Designing a nanobody against the type I-E CRISPR protein Cas6/Cse3/CasE

The chemical problem at this site is that nonpolar and charged groups sit side by side. One helix carries valine and isoleucine among glutamates and an arginine, while a nearby loop offers small side chains, prolines and backbone groups. A binder has to cover this surface without leaving buried polar atoms unpartnered. The target is Cas6/Cse3/CasE from Pseudonocardiaceae, and the binder is a 119-residue nanobody. All structures and binding changes here are computed, not measured.

Target sequence: MYLSRLVLNPQAPSVKRGIANVHDMHRTLMSAYPDQPELSAYRQAHGVLWRIDPARTAITQLVQSTTRPDWSRLPEGHVARAPETQSMRQVLDALTPGRRFAFRLLANPTEFSRTAAESPKRLPHRTTEAQVTWLIRQAERYGFVIPSAADGRPDLATTEIPQITGRKKGSRITVYAVRYDGHLVVTDPAALSGALTSGIGRAKAYGCGLLSLASPRAR

Starting nanobody: EVQLLESGGGLVQPGGSLRLSCAASGRTSGIVRMAWFRQAPGKERELVSEITRRGYTNYADSVKGRFTISRDNSKNTLYLQMNSLKPEDTAVYYCNALRYRDGKLYLYWGQGTLVTVSS

A model of the two together, with the target as the first chain:
Amino acid sequence: MYLSRLVLNPQAPSVKRGIANVHDMHRTLMSAYPDQPELSAYRQAHGVLWRIDPARTAITQLVQSTTRPDWSRLPEGHVARAPETQSMRQVLDALTPGRRFAFRLLANPTEFSRTAAESPKRLPHRTTEAQVTWLIRQAERYGFVIPSAADGRPDLATTEIPQITGRKKGSRITVYAVRYDGHLVVTDPAALSGALTSGIGRAKAYGCGLLSLASPRAR
Amino acid sequence: EVQLLESGGGLVQPGGSLRLSCAASGRTSGIVRMAWFRQAPGKERELVSEITRRGYTNYADSVKGRFTISRDNSKNTLYLQMNSLKPEDTAVYYCNALRYRDGKLYLYWGQGTLVTVSS
Repeated sequence: MYLSRLVLNPQAPSVKRGIANVHDMHRTLMSAYPDQPELSAYRQAHGVLWRIDPARTAITQLVQSTTRPDWSRLPEGHVARAPETQSMRQVLDALTPGRRFAFRLLANPTEFSRTAAESPKRLPHRTTEAQVTWLIRQAERYGFVIPSAADGRPDLATTEIPQITGRKKGSRITVYAVRYDGHLVVTDPAALSGALTSGIGRAKAYGCGLLSLASPRAR
Repeated sequence: EVQLLESGGGLVQPGGSLRLSCAASGRTSGIVRMAWFRQAPGKERELVSEITRRGYTNYADSVKGRFTISRDNSKNTLYLQMNSLKPEDTAVYYCNALRYRDGKLYLYWGQGTLVTVSS
């Protein structure tokens, strides 16, 4: 399993198209992987998860995959400098019970409406409490826990980002995304390894579901 | 509403032991984690130990190896076994519960129990 860091060139036509239409960003990214014409099967076959981390001076894109990418296949000028790709083996080997990590996750927290018996709909969690609770439930499923901060609340911050938008064959794409930043502690390494590989939540083709880990901050 | 009642505090000599208890009552379904916090005079409240509903435990570095958190599921009671007590452990100890219900998070605090470690 590989993790790549791309610094995008905001002046490149391919980057402008991808920012304006998330489906174009997905298609451009998948061009770095071997043959498969169907995008949904294509992403899954290569285990691709990605996230854009915008900052004041740069647009960084993280890309995780089970297949090694060929970044030379990206459109000319798409990246501002040579991409960096590293194996995730050391991270996966560091998953032991009780180990603490800082993390970031961009996710699409949703639930089915209970009152829509005639027409069930999947609705986003719009309150901070619902967004936090959604992640706590994912953590229980996926072998980690969010430790408590000094005030008794989870060591976790939520940030709503602008909606992710695009079009696929005329159909509108709208993804309500929440960025989570905090700490986690490993409880089940096998379950967490599975979640890192498969991603957490919906909209994985559109830059959600990548759980990224880093060294923890001091307590 | 959840009510938390601590007990087991008291005066003890350095090197001694105490066992704190916290009985939880009321609407206890949906509690996802229980914890012990402490606050010494003039200091900020700090996490001592926590236990999740799945049994994961966490300890502050200052108490690792000396304190043990546990839970009696049949009684909705949280325990803190404190061994090798030091004067620095002197504080009011608070029971805390985090409950998830109907898309909301609730925090509950006990009134606290005083632990004094002095020669």

Numbering runs sequentially along each chain and follows no antibody scheme. In the starting model, binder R33 and E50 hydrogen-bond to the target loop around S148, and binder F37, L98 and L107 rest against it farther along. Binder Y100 and L105 meet the helix at target T133 and V132. Each substitution is made in the running best, initially this starting nanobody.

1. L105K, in CDR3, is predicted to weaken binding greatly. The leucine sits against target V132, and with lysine the model finds no reliable binding arrangement. A likely reason is the cost of pulling a charged group out of water beside a nonpolar side chain. The starting design stays.

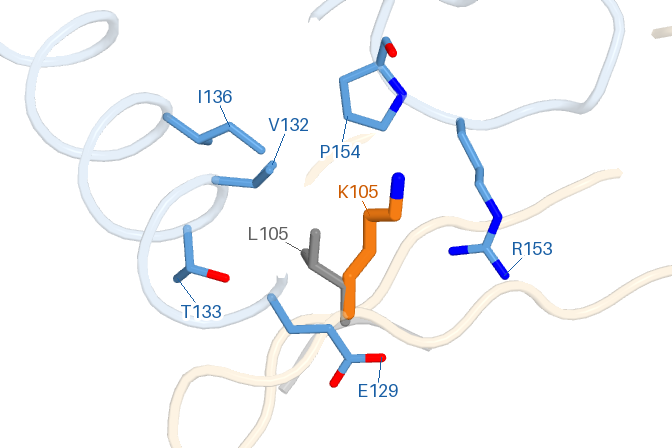
L105K overlaid on the earlier pose near target E129, V132 and I136, with the old side chain gray, the new one orange and target residues blue. Dashes in these pictures mark polar contacts in a single prediction; the text counts only contacts that most of the models share.

2. G103Y, also in CDR3, is computed to be favorable and becomes the running best. Glycine only grazes target E129 and A130. Tyrosine hydrogen-bonds to target E111 and R137, lies against E111, H125 and A130, and makes a backbone hydrogen bond with A130. Binder L105 also gains target T133, though binder E50 loses its packing on S148. The larger side chain probably helps by reaching surface that glycine cannot.

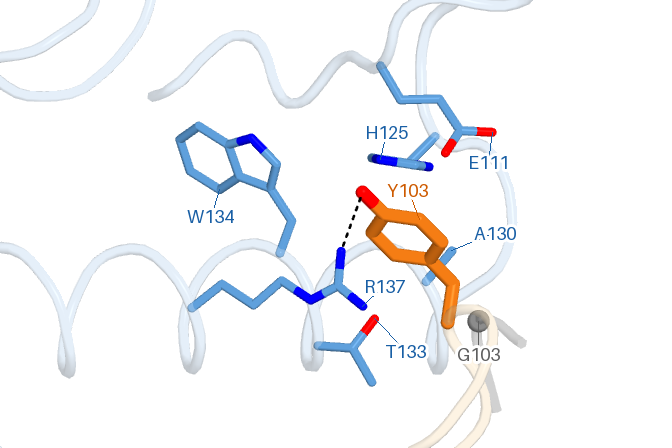
G103Y with target E111, H125, A130 and R137.

3. V32L, in CDR1, is expected to help and is carried forward with G103Y. Valine only brushes target E140, whereas leucine settles against T133 and I136 on the helix. Its extra carbon plausibly supplies the reach to cover this nonpolar spot. CDR3 contacts also change: binder Y100 trades target R137 for E129 and A130, binder L105 gains E129, and binder Y103 loses its packing on E111 and H125.

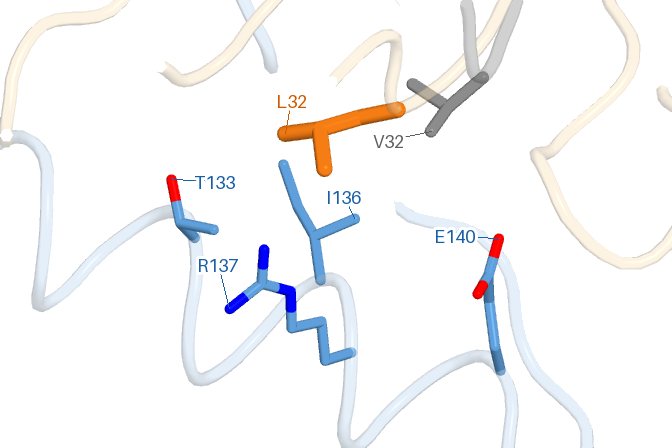
V32L with target T133, I136, R137 and E140.

4. L32G is computed to be strongly unfavorable, so leucine stays. Contact with target T133 and I136 disappears at this position, and the pose shifts. Binder Y100 picks up I136, but binder R53 loses its salt bridge to target E140, and binder L47 and T52 come away from S148 and V145. Taken with the valine result, this suggests that position 32 needs enough length to brace against the helix.

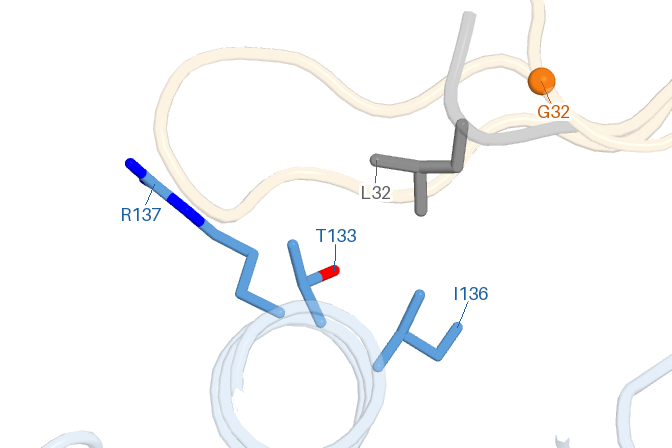
L32G with target T133, I136 and R137.

5. N96A, at the base of CDR3, leaves predicted binding about the same and is not kept. Asparagine has only a marginal contact with target G152, and alanine has no consistent one. Binder R33 switches a backbone hydrogen bond from target G152 to I146. The asparagine's amide appears to contribute little.

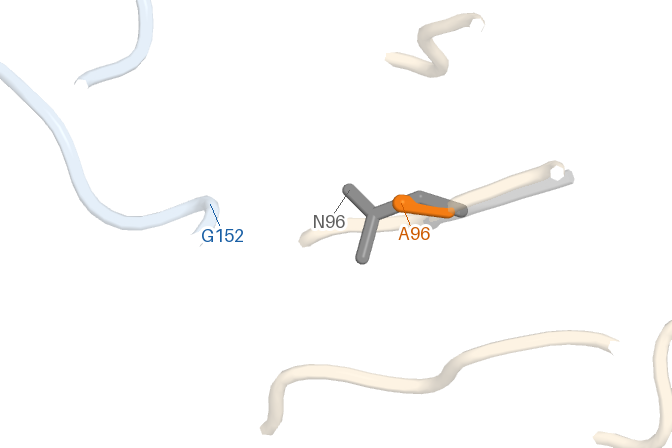
N96A beside target G152.

6. L98W, in CDR3, is expected to hurt badly and is dropped. Leucine contacts target P154. Tryptophan keeps that contact, adds target I136, S148 and R153, and hydrogen-bonds to the G152 backbone. Meanwhile binder R33 loses its own bond to G152, and binder L32 and Y100 lose target T133 and E129, respectively. The bulky ring may crowd its neighbors, so a residue that touches more does not necessarily make a better interface.

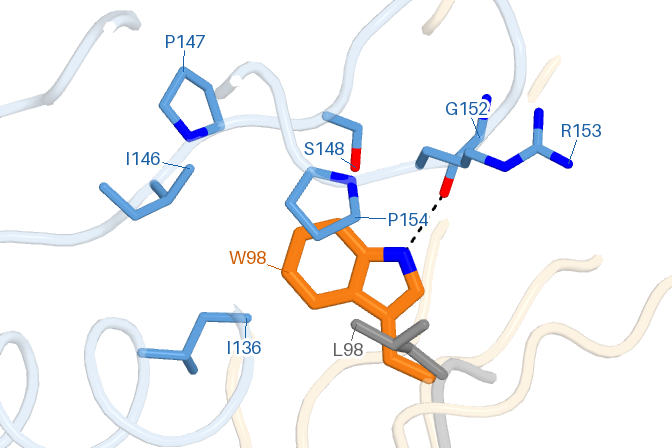
L98W with target I136, S148, G152, R153 and P154.

7. L105E is predicted to weaken binding sharply, and leucine is retained. It lies against target E129 and V132, while the glutamate variant has no dependable pose. Repulsion from E129 could contribute, but lysine also fares badly here, so losing a nonpolar partner for V132 is the simpler inference.

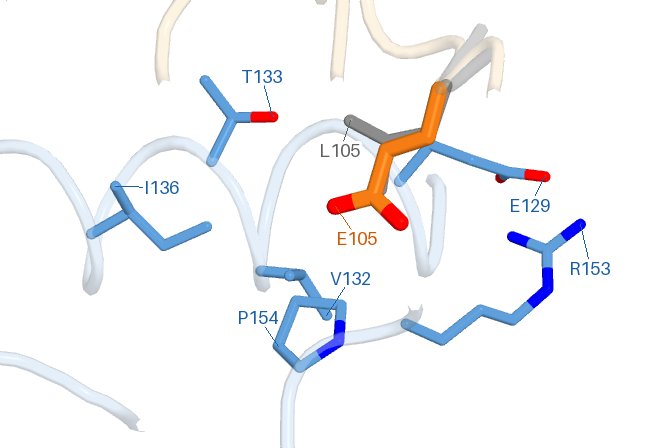
L105E overlaid on the earlier pose near target E129, V132 and T133.

8. T52S, in CDR2, is computed to be roughly neutral, and the running best is unchanged. Threonine hydrogen-bonds to target E140 and touches both E140 and V145. Serine retains a hydroxyl but makes no lasting contact, which suggests that these interactions add little on balance.

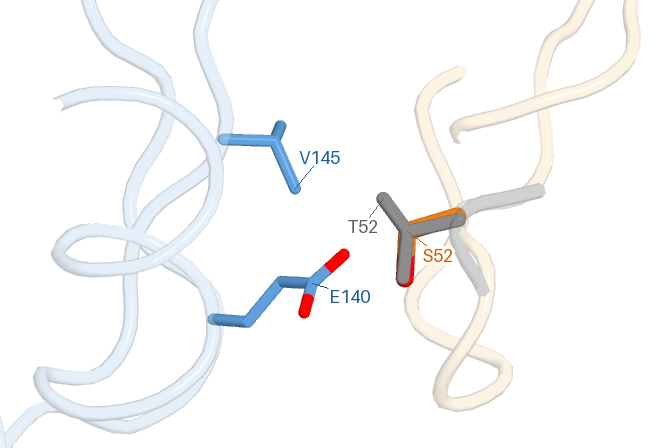
T52S with target E140 and V145.

9. L107K, in CDR3, is computed to be highly unfavorable and is discarded. Leucine lies along target G152 and R153. Lysine holds no stable contact, and the nanobody adopts a different pose. A positive charge probably suits this spot poorly, since it replaces a nonpolar contact right beside an arginine.

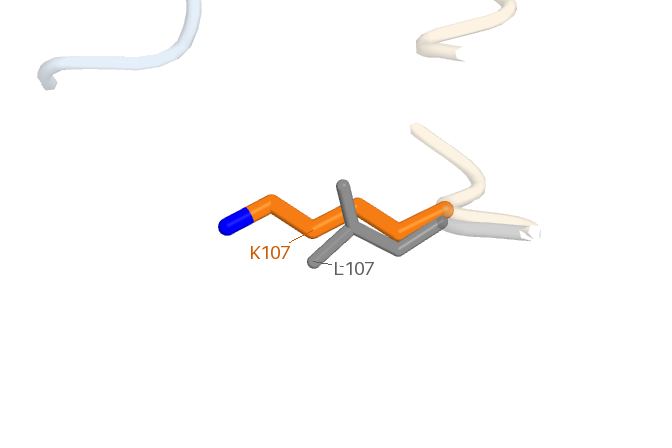
L107K with the old binder overlaid on the new pose and no target residue near enough to draw.

10. K104L, in CDR3, is expected to hurt considerably, so lysine stays. Both side chains only skim target E129, and the contacts do not explain the result. Lost long-range attraction to that glutamate is one possibility, and a change in the loop's preferred shape is another.

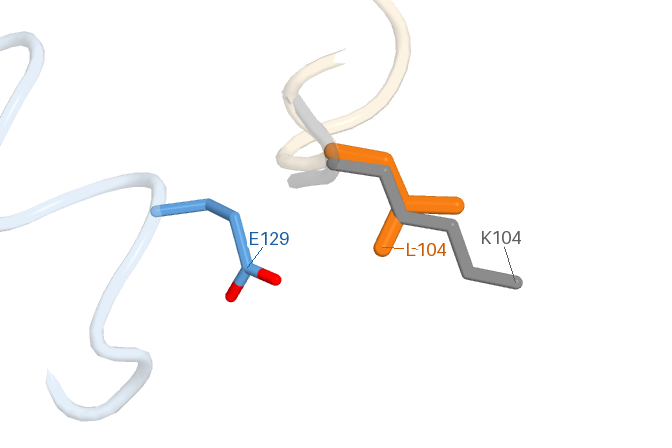
K104L beside target E129.

11. E50R, in CDR2, is predicted to weaken binding severely and is not adopted. Glutamate sits against target P147 and hydrogen-bonds to both the backbone and side chain of S148. In a different pose, arginine forms a salt bridge with target D188 and bonds to the R141 backbone. Swapping an acceptor for a longer donor likely breaks the match with S148, and the new salt bridge does not appear to compensate.

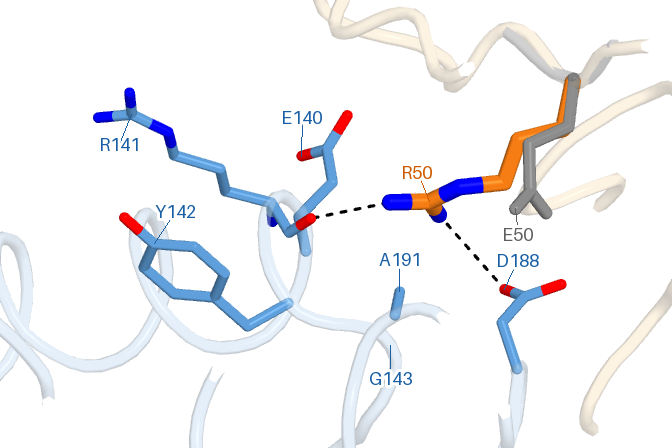
E50R with the old binder overlaid on the new pose, near target E140, R141 and D188.

12. Y100K, in CDR3, is computed to be unfavorable, and tyrosine remains. The ring spans target E129, A130 and T133, while lysine keeps only T133. Among other gains and losses, binder L32 and L105 each give up some helix contact. A broad ring seems to cover the helix better than a flexible chain, even one with a charge opposite to target E129.

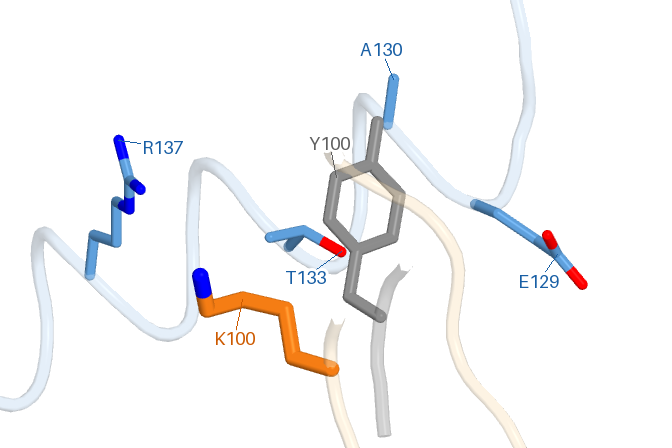
Y100K with target E129, A130, T133 and R137.

13. L105A is expected to hurt a great deal and is set aside. Alanine loses target V132 and scarcely reaches E129 and T133. Binder L32 and Y100 also lose helix contacts, although binder Y56 and Y103 gain contacts elsewhere. Because alanine is uncharged, charge alone cannot explain the results at position 105. All three replacements point to a need for leucine's nonpolar bulk.

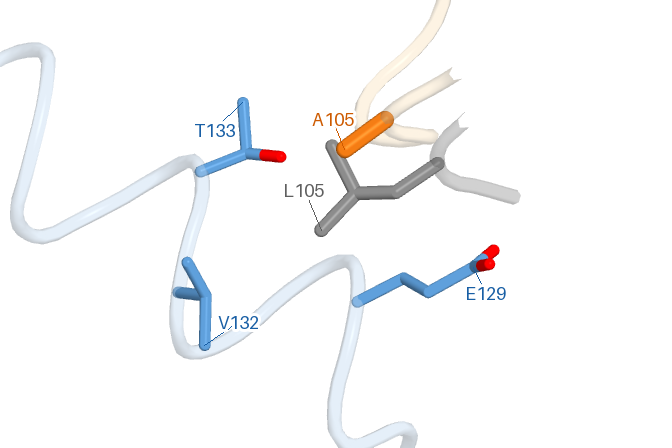
L105A with target E129, V132 and T133.

14. Y56G, in CDR2, is predicted to strengthen binding and joins V32L+G103Y in the running best. Tyrosine rests on target T187, while glycine only grazes V145 and T187. The contacts do not account for the gain. Removing the ring might relieve crowding, or glycine might let the loop relax.

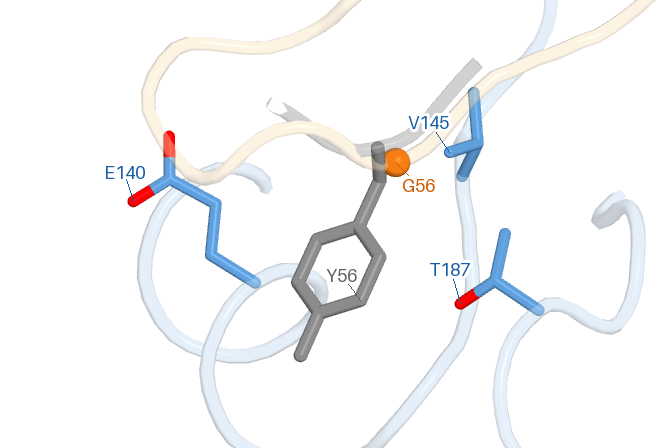
Y56G with target E140, V145 and T187.

15. L107M makes little difference to predicted binding and is not carried forward. Leucine now contacts target G152, and methionine reaches both G152 and R153. A close approach between the positive charges of binder R53 and target R137 also disappears. Set against the lysine result, this suggests that nonpolar character matters more here than exact shape.

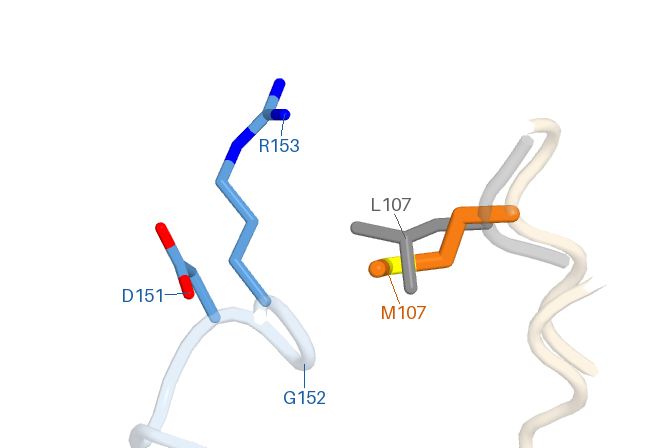
L107M with target D151, G152 and R153.

16. Y103F is computed to be about neutral, so tyrosine stays. In this background it makes only glancing contact with target E111, T127, E129 and A130, and phenylalanine similarly brushes T127 and E129. The hydroxyl therefore looks dispensable, despite the hydrogen bonds seen when tyrosine first enters in design 2.

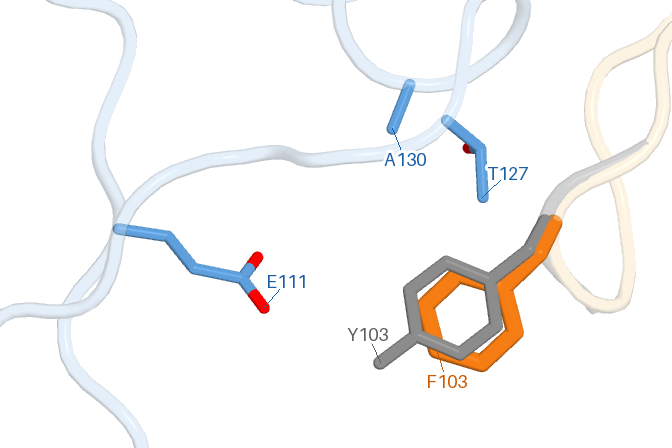
Y103F with target E111, T127 and A130.

17. R33K, in CDR1, is predicted to weaken binding greatly, and arginine is kept. Both residues hydrogen-bond to target S148, but lysine bonds to the backbone of I146 in place of G152. The charge is conserved, so arginine's reach and broad, flat donor group probably matter. The G152 bond alone is unlikely to explain this, because arginine makes the same switch in design 5 with little predicted effect.

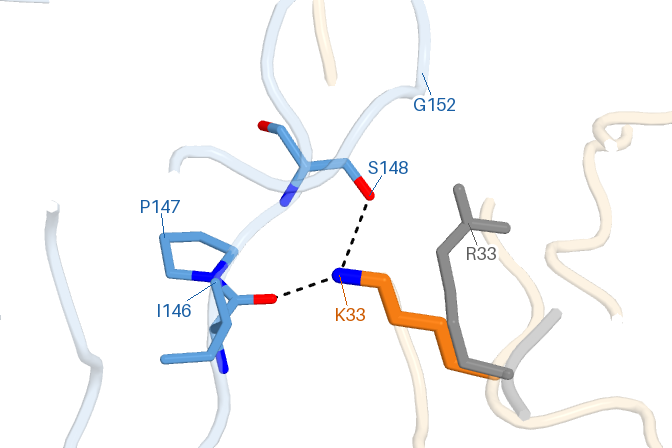
R33K with target I146, P147, S148 and G152.

The best design overall is V32L+Y56G+G103Y. It is predicted to bind far better than the start, and its interface is modelled with confidence.

Final nanobody: EVQLLESGGGLVQPGGSLRLSCAASGRTSGILRMAWFRQAPGKERELVSEITRRGGTNYADSVKGRFTISRDNSKNTLYLQMNSLKPEDTAVYYCNALRYRDYKLYLYWGQGTLVTVSS

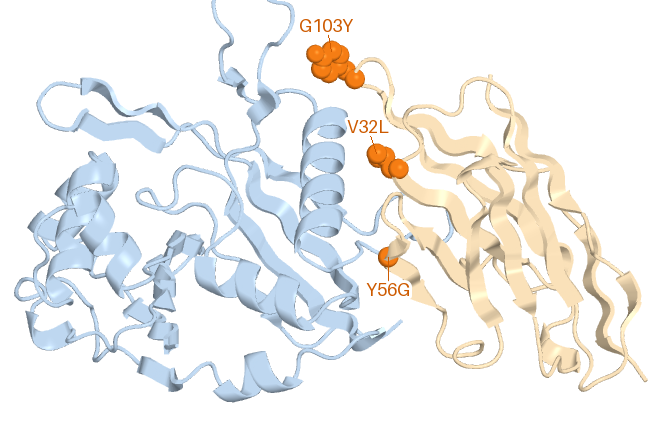
The final complex, with the target pale blue, the binder pale orange and side chains that differ from the start as orange spheres.

On the target helix, the predictions favor nonpolar coverage: binder L32 against T133 and I136, binder L105 against E129 and V132, and binder Y100 across E129, A130 and T133. Either tyrosine or phenylalanine serves at binder position 103. On the target loop, they favor specific hydrogen bonds from binder R33 and E50 around S148, flanked by binder L98 against P154 and leucine or methionine at 107 against G152. They also prefer glycine to tyrosine at binder position 56 and lysine to leucine at 104, for reasons the contacts leave open.

The changes to avoid, by the same predictions, are charge at binder position 105, lysine at 100 or 107, very small residues at 32 or 105, tryptophan at 98, charge reversal at 50, and even the conservative swap of arginine for lysine at 33.